# Designing an antibody Fv against UPF0386 protein Oant_1614

The target, UPF0386 protein Oant_1614, has this sequence: MNISRMEQRVLHVLAQGGYIRHQREDGHICEIECFTREGYLLSDCTMAVFQQLRRKRLIESRMGSPYRISFKGRENVRAQLNNR

The starting Fv, numbered sequentially along its heavy (H:) and light (L:) chains, is: VH: EVQLQESGPSLVKPSQTLSLTCSVTGDPDTFDSWSWIRKFPGNKLEYMGYINFDGYTDYHPSLKSRISITRDTSKNQYYLQLNSVTTEDTATYYCASGLIAVWGAGTTVTVSS VL: DIVLTQSPATLSVTPGDSVSLSCRASQSISNYLHWYQQKSHESPRLLIKYASTLASGIPSRFSGSGSGTDFTLSINSVETEDFGMYFCQQDERPPYTFGGGTKLEIK

Co-folded model of the target and the binder:
Amino acid sequence: MNISRMEQRVLHVLAQGGYIRHQREDGHICEIECFTREGYLLSDCTMAVFQQLRRKRLIESRMGSPYRISFKGRENVRAQLNNR
Amino acid sequence: EVQLQESGPSLVKPSQTLSLTCSVTGDPDTFDSWSWIRKFPGNKLEYMGYINFDGYTDYHPSLKSRISITRDTSKNQYYLQLNSVTTEDTATYYCASGLIAVWGAGTTVTVSS
Amino acid sequence: DIVLTQSPATLSVTPGDSVSLSCRASQSISNYLHWYQQKSHESPRLLIKYASTLASGIPSRFSGSGSGTDFTLSINSVETEDFGMYFCQQDERPPYTFGGGTKLEIK
Repeated sequence: MNISRMEQRVLHVLAQGGYIRHQREDGHICEIECFTREGYLLSDCTMAVFQQLRRKRLIESRMGSPYRISFKGRENVRAQLNNR
Repeated sequence: EVQLQESGPSLVKPSQTLSLTCSVTGDPDTFDSWSWIRKFPGNKLEYMGYINFDGYTDYHPSLKSRISITRDTSKNQYYLQLNSVTTEDTATYYCASGLIAVWGAGTTVTVSS
Repeated sequence: DIVLTQSPATLSVTPGDSVSLSCRASQSISNYLHWYQQKSHESPRLLIKYASTLASGIPSRFSGSGSGTDFTLSINSVETEDFGMYFCQQDERPPYTFGGGTKLEIK
């Protein structure tokens, strides 16, 4: 699976325990905020990056909670580390 | 609050198709996925599969040849179809939102001649 | 498939006792382990998510611990409404699986 450099950066943050909070309005996600495990806001995670990660099933929302890295996302991160 | 209600027949004959409906009320767009789970006599739970917001499905490998999970987003309804049932499919069937975060009330289905 | 083994199968206690329920995974699932309660004639209710995070509305006498393969649900001072079935469930990877359950019953 091909992912952009920005998508890779966000995925690595999520793999370390980061998460993406979201707000919905009229059934649509209208705002997102990406946080590191320590609680720092990651401004590089734009709505466009978020929607690409979601569409590629690299992130998911479970238990009614913020978006977190999926199993597929964790596999993607591991594959990239092995190629280094 | 999201509420889920299962509906469908309580008795199905062997070799027939089991068809169940999950009706979702409240804020159905809070969650990205909807699942079917069943509980057998003896309290064994089996995660059957799910459907995602974009129509992607993932099924338990043991059911993949005979299960179908579909949706009608305009009605906020999610459907389970299980083909070629046997008495071993007798169970209480649940739908759930947020993968397995909020469960419906469940509906008991008996497969018997 | 990841197998979750719960023990004991049945735990008989008196209200006021403190108890621990075990769930062991056949391979590492990190913290992707969740606990559910199911009382008689009710649907399952989420108690603990991600091994140790208390779900909304769940009393603080419930707690979870563990990571990797060994997980524990603890109930401090069991109340009469706590009797029922307890299941662990993993969603680290498909197919998602449940443990066989522990029945908590009155002694």

Every structure and binding outcome here is predicted by computation rather than measured.

## 1. What does H:Asp32→Gln do?

This substitution is predicted to be highly damaging. In the starting design, which is the current lead, H:Asp32 of CDR-H1 forms salt bridges with target Arg24 and Arg54 and hydrogen-bonds to target Tyr67 while resting against it. Glutamine can hydrogen-bond but has no charge, so the lost pairing with the arginines is the likely cause. The mutant cannot be placed reliably on the target.

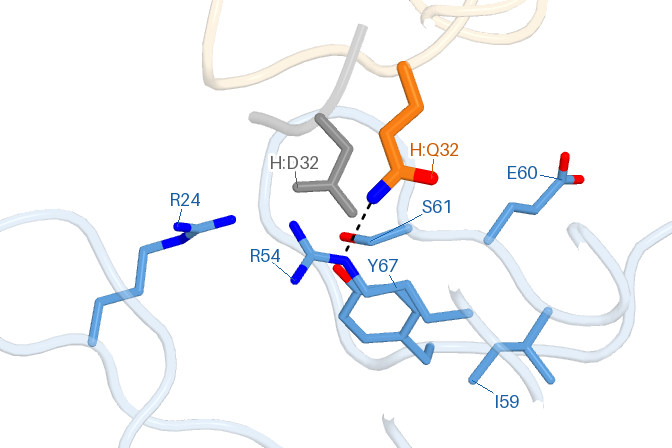
H:Asp32→Gln is shown with the old side chain in gray, the new one in orange and target residues, including Arg24, Arg54 and Tyr67, in blue. In every panel, a dashed line is a polar contact in that particular model; a bond that most other predictions lack is treated as absent in the text.

## 2. How does H:Asp32→Arg fare?

It is predicted to destabilize the complex severely, and its binding geometry is uncertain. Arginine brings a long, positive side chain to a site flanked by target Arg24 and Arg54, where repulsion would be expected. With the neutral glutamine also faring poorly, the site appears to need negative charge.

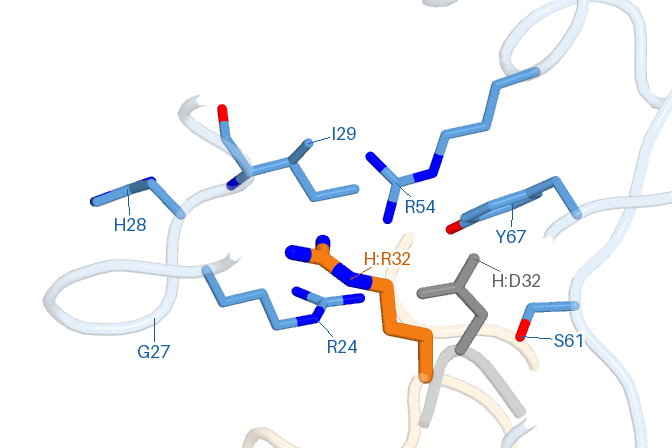
H:Asp32→Arg is laid onto the earlier design's pose, near target Arg24, Arg54 and Tyr67.

## 3. What happens with L:Glu92→Leu?

The mutant ranks far worse and yields no dependable model of the complex. L:Glu92, in CDR-L3, holds Arg74 on a target helix through a salt bridge and a backbone hydrogen bond. Leucine could in principle keep the backbone bond, so the missing carboxylate is the more plausible explanation.

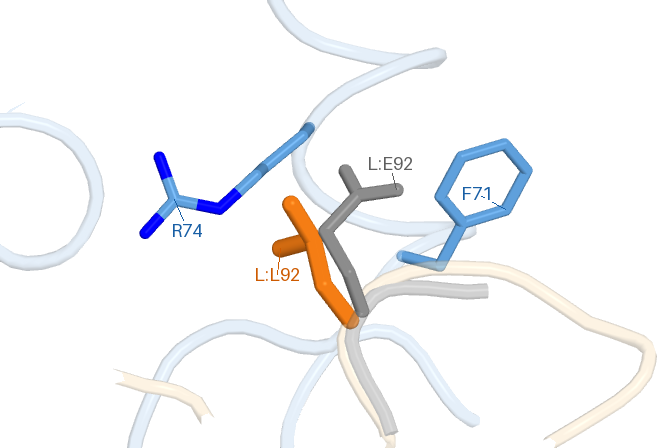
L:Glu92→Leu is shown with target Phe71 and Arg74.

## 4. What is the effect of H:Tyr56→Asp?

It is predicted to impair binding. The ring of H:Tyr56, in CDR-H2, lies against Arg57 in a target loop. Aspartate offers a complementary charge, but it is short and lacks a broad face for the arginine to rest on. That may be a poor exchange, although the mutant's position is too uncertain to tell.

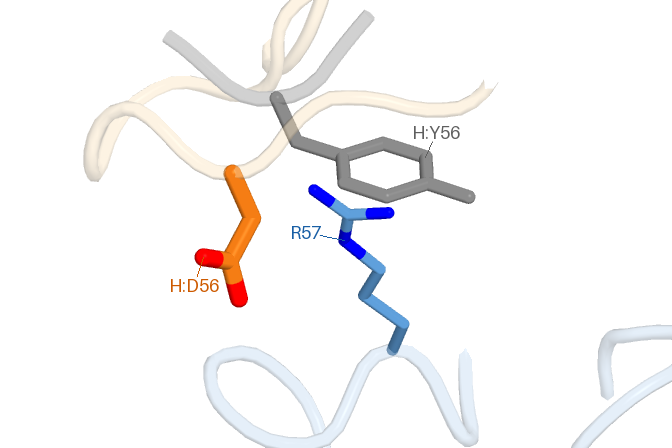
H:Tyr56→Asp is shown with target Arg57.

## 5. How do H:Phe53→Tyr and H:Ala101→Asn fare together?

The pair is computed to be very unfavorable, and no convincing binding arrangement emerges. In the current lead, H:Phe53 of CDR-H2 leans on target Arg54, and H:Ala101 of CDR-H3 touches target Met63. Each substitution adds a polar group that could be costly to bury, but their effects cannot be separated.

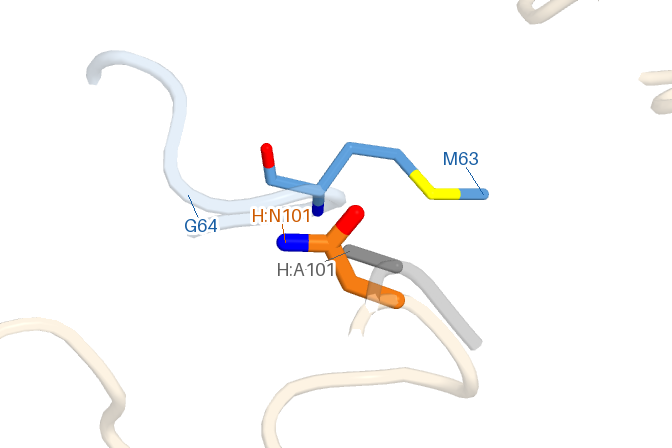
H:Ala101→Asn is shown with target Met63 and Gly64.

## 6. What about H:Phe31→Met with H:Ala101→Leu?

This mutant ranks far worse, with no trustworthy placement on the target. H:Phe31, in CDR-H1, sits against target Gly64, and a flexible methionine may cover that backbone less well than a flat ring. The branched leucine might also fit awkwardly against target Met63. Either substitution, or both, could be responsible.

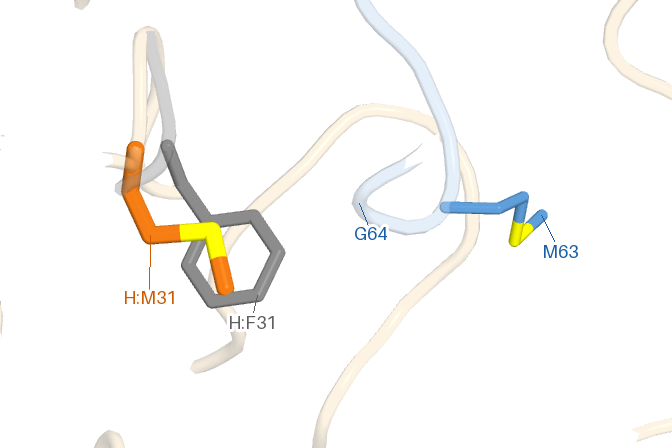
H:Phe31→Met is laid onto the earlier design's pose, beside target Met63 and Gly64.

## 7. What does H:Thr30→Ala change?

It is predicted to be tolerated, ranking about level with the current lead. H:Thr30, in CDR-H1, only grazes target Arg24, and alanine makes no lasting contact. Elsewhere, L:Tyr96 gains a hydrogen bond to target Arg62. The threonine side chain seems to contribute little, and the starting design remains the lead.

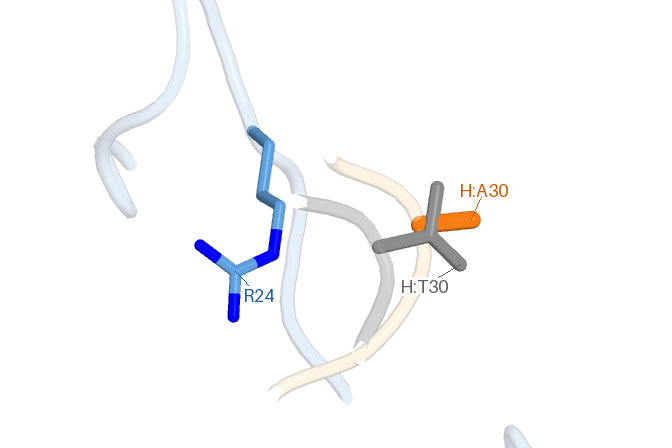
H:Thr30→Ala is shown with target Arg24.

## 8. What follows from L:Arg93→Ile?

The substitution is predicted to impair binding greatly, leaving the mutant's orientation unresolved. L:Arg93, in CDR-L3, rests against Phe71 on a target helix, as does its neighbor L:Pro94. Isoleucine is hydrophobic but shorter and branched near the backbone, so it may lack the reach or shape to cover that ring.

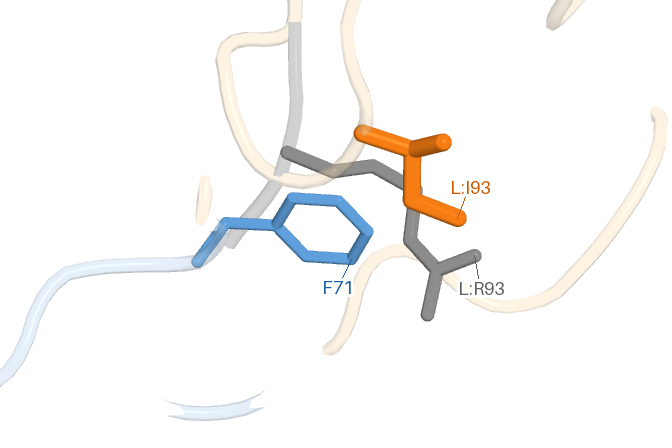
L:Arg93→Ile is shown with target Phe71.

## 9. How does L:Tyr32→Trp compare?

It is predicted to be very damaging. L:Tyr32, in CDR-L1, both lies against target Arg74 and hydrogen-bonds to it. Tryptophan stays aromatic but is bulkier and lacks the hydroxyl. Crowding or loss of that bond could explain the result, though the mutant gives no reliable structure to check.

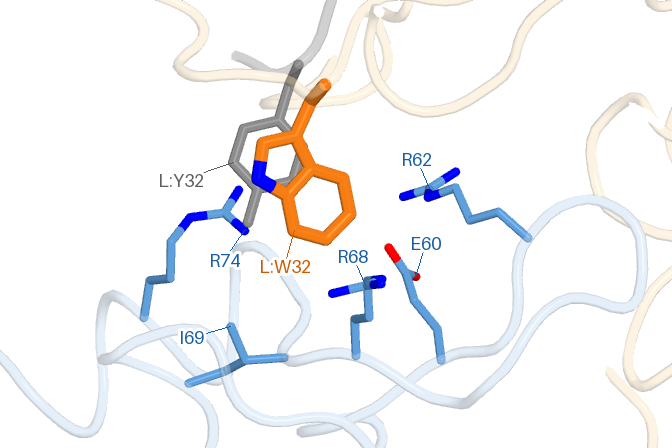
L:Tyr32→Trp is shown with target residues including Arg62, Arg68 and Arg74.

## 10. What is the result of H:Asn52→Arg?

It is predicted to be advantageous, and this mutant becomes the current lead. H:Asn52, in CDR-H2, merely brushes target Arg57. Arginine lies along that residue and hydrogen-bonds to the backbone of target Arg54. Its length probably lets it reach a backbone carbonyl, a useful partner even on a positively charged surface.

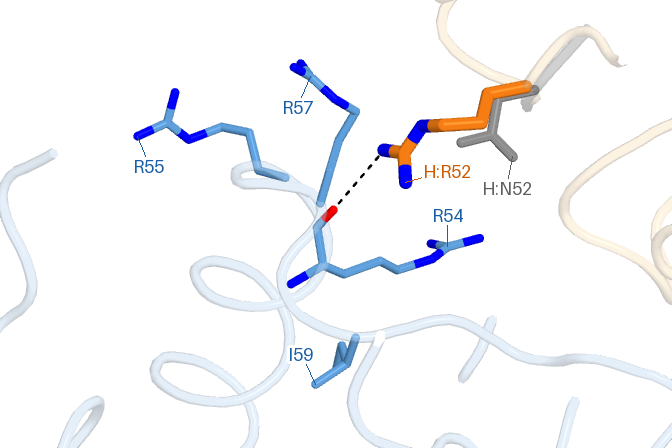
H:Asn52→Arg is shown with target Arg54, Arg55, Arg57 and Ile59.

## 11. What does H:Thr30→Gln do?

The mutant ranks better, and the substitution is carried forward alongside H:Arg52. In the lead it is made from, H:Thr30 forms a backbone hydrogen bond to target Arg24, whereas the glutamine makes only glancing contact with that residue. These contacts do not explain the gain.

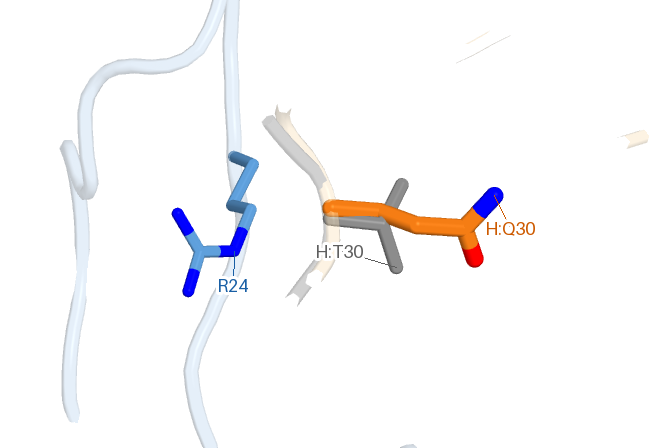
H:Thr30→Gln is shown with target Arg24.

## 12. How does H:Phe53→Val fare?

It is computed to be strongly unfavorable, so the lead keeps phenylalanine. The ring lies against target Arg54, which the smaller valine scarcely reaches. Contacts of H:Asp29 with target Gly27 and of L:Lys49 with target Met63 also disappear. The ring may therefore help seat the wider interface.

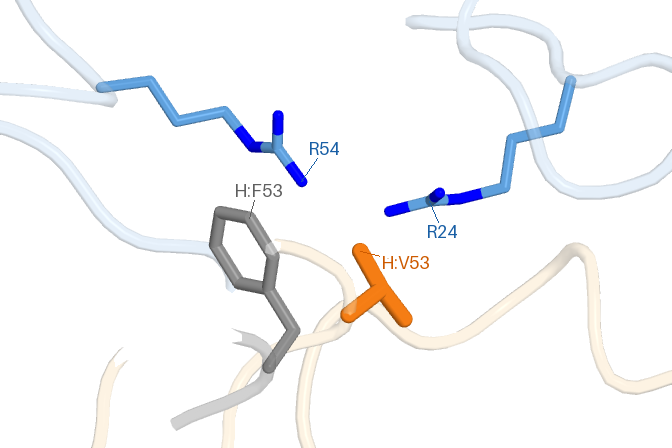
H:Phe53→Val is shown with target Arg24 and Arg54.

## 13. What happens with L:Asn31→Asp?

It is predicted to stabilize the complex substantially and joins the current lead. L:Asn31, in CDR-L1, has no persistent target contact, while aspartate forms a salt bridge with target Arg68. L:Tyr96 also settles against target Arg62. Asparagine and aspartate are nearly the same shape, so the added charge is the likely source of the gain.

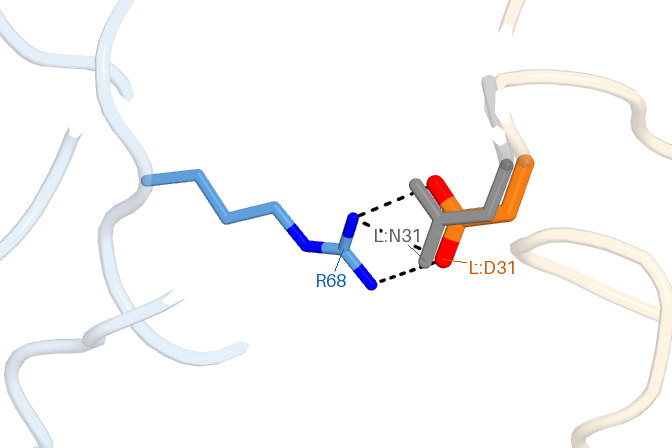
L:Asn31→Asp is shown with target Arg68.

## 14. What is the effect of H:Leu99→Phe with H:Ala101→Tyr?

The pair is predicted to improve binding, and both CDR-H3 substitutions are kept. H:Leu99 touches target Arg62, while phenylalanine reaches Met63 as well. H:Tyr101 extends the alanine's contact with target Met63 to Gly64. Elsewhere, H:Asp32 regains close contact with target Tyr67.

There are apparent costs: L:Asp91 loses its backbone hydrogen bond and snug fit with target Arg62, and it comes near the like-charged target Glu60. Broader coverage of the target loop probably outweighs them, although neither ring can be credited alone. Position H:101 evidently has room for a large side chain in this setting.

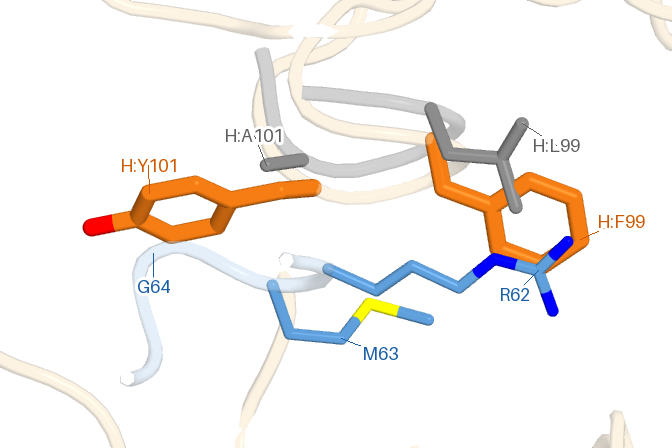
H:Leu99→Phe and H:Ala101→Tyr are shown with target Arg62, Met63 and Gly64.

## 15. How do H:Tyr56→Phe and H:Phe99→Tyr fare together?

This mutant ranks far worse, and the current lead stands. One ring loses a hydroxyl and the other gains one, yet H:Phe56 still meets target Arg57 and H:Tyr99 still meets target Arg62 and Met63. H:Asp32 no longer rests against target Tyr67, while L:Asp91 moves away from target Glu60. These shifts do not clearly account for so large a drop, and neither substitution is isolated.

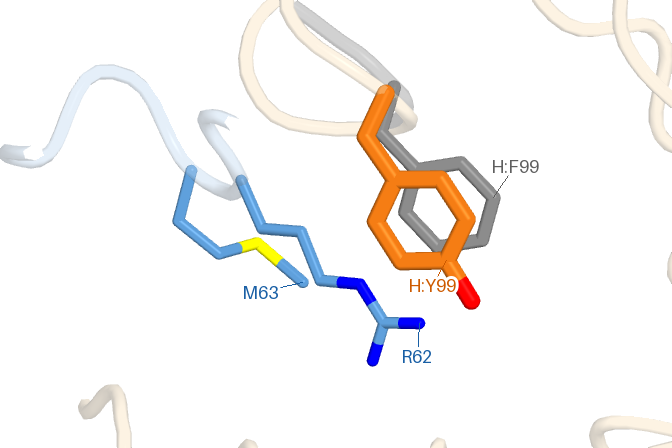
H:Phe99→Tyr is shown with target Arg62 and Met63.

## Which design ranks best overall?

The mutant from step 14 does, carrying H:Thr30→Gln, H:Asn52→Arg, H:Leu99→Phe, H:Ala101→Tyr and L:Asn31→Asp. It ranks far better than the starting design, and its interface is predicted with confidence.

Its sequence is: VH: EVQLQESGPSLVKPSQTLSLTCSVTGDPDQFDSWSWIRKFPGNKLEYMGYIRFDGYTDYHPSLKSRISITRDTSKNQYYLQLNSVTTEDTATYYCASGFIYVWGAGTTVTVSS VL: DIVLTQSPATLSVTPGDSVSLSCRASQSISDYLHWYQQKSHESPRLLIKYASTLASGIPSRFSGSGSGTDFTLSINSVETEDFGMYFCQQDERPPYTFGGGTKLEIK

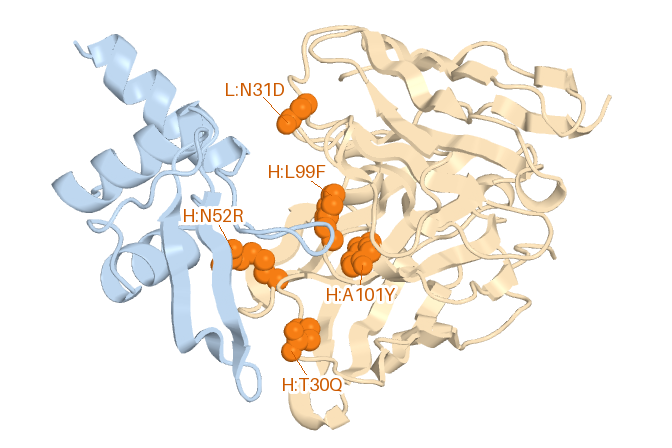
The final complex is shown with the target in pale blue, the binder in pale orange and the side chains that differ from the start as orange spheres.

## What does this target want from a binder?

The predictions favor carboxylates placed against the target's arginines: H:Asp32 at Arg24 and Arg54, L:Glu92 at Arg74, and L:Asp31 at Arg68. L:Asp91 also pairs with target Arg62, though it is not varied here.

They favor broad or long side chains too. H:Phe53 covers target Arg54, H:Tyr56 covers Arg57, L:Tyr32 meets Arg74, and L:Arg93 lies against Phe71. H:Arg52 reaches the target backbone at Arg54. The target loop from Arg62 to Gly64 suits H:Phe99 and H:Tyr101 as a pair, with H:Gly98 hydrogen-bonding backbone to backbone with Met63. Position H:30 is more permissive, with glutamine preferred for unclear reasons.

The predictions argue against removing the charge at H:32 or L:92, replacing the rings at H:53 and H:56 with small side chains, shortening L:Arg93 to isoleucine, or enlarging L:Tyr32 to tryptophan. They also caution against assuming that an acid suits every target arginine, or that phenylalanine and tyrosine are interchangeable.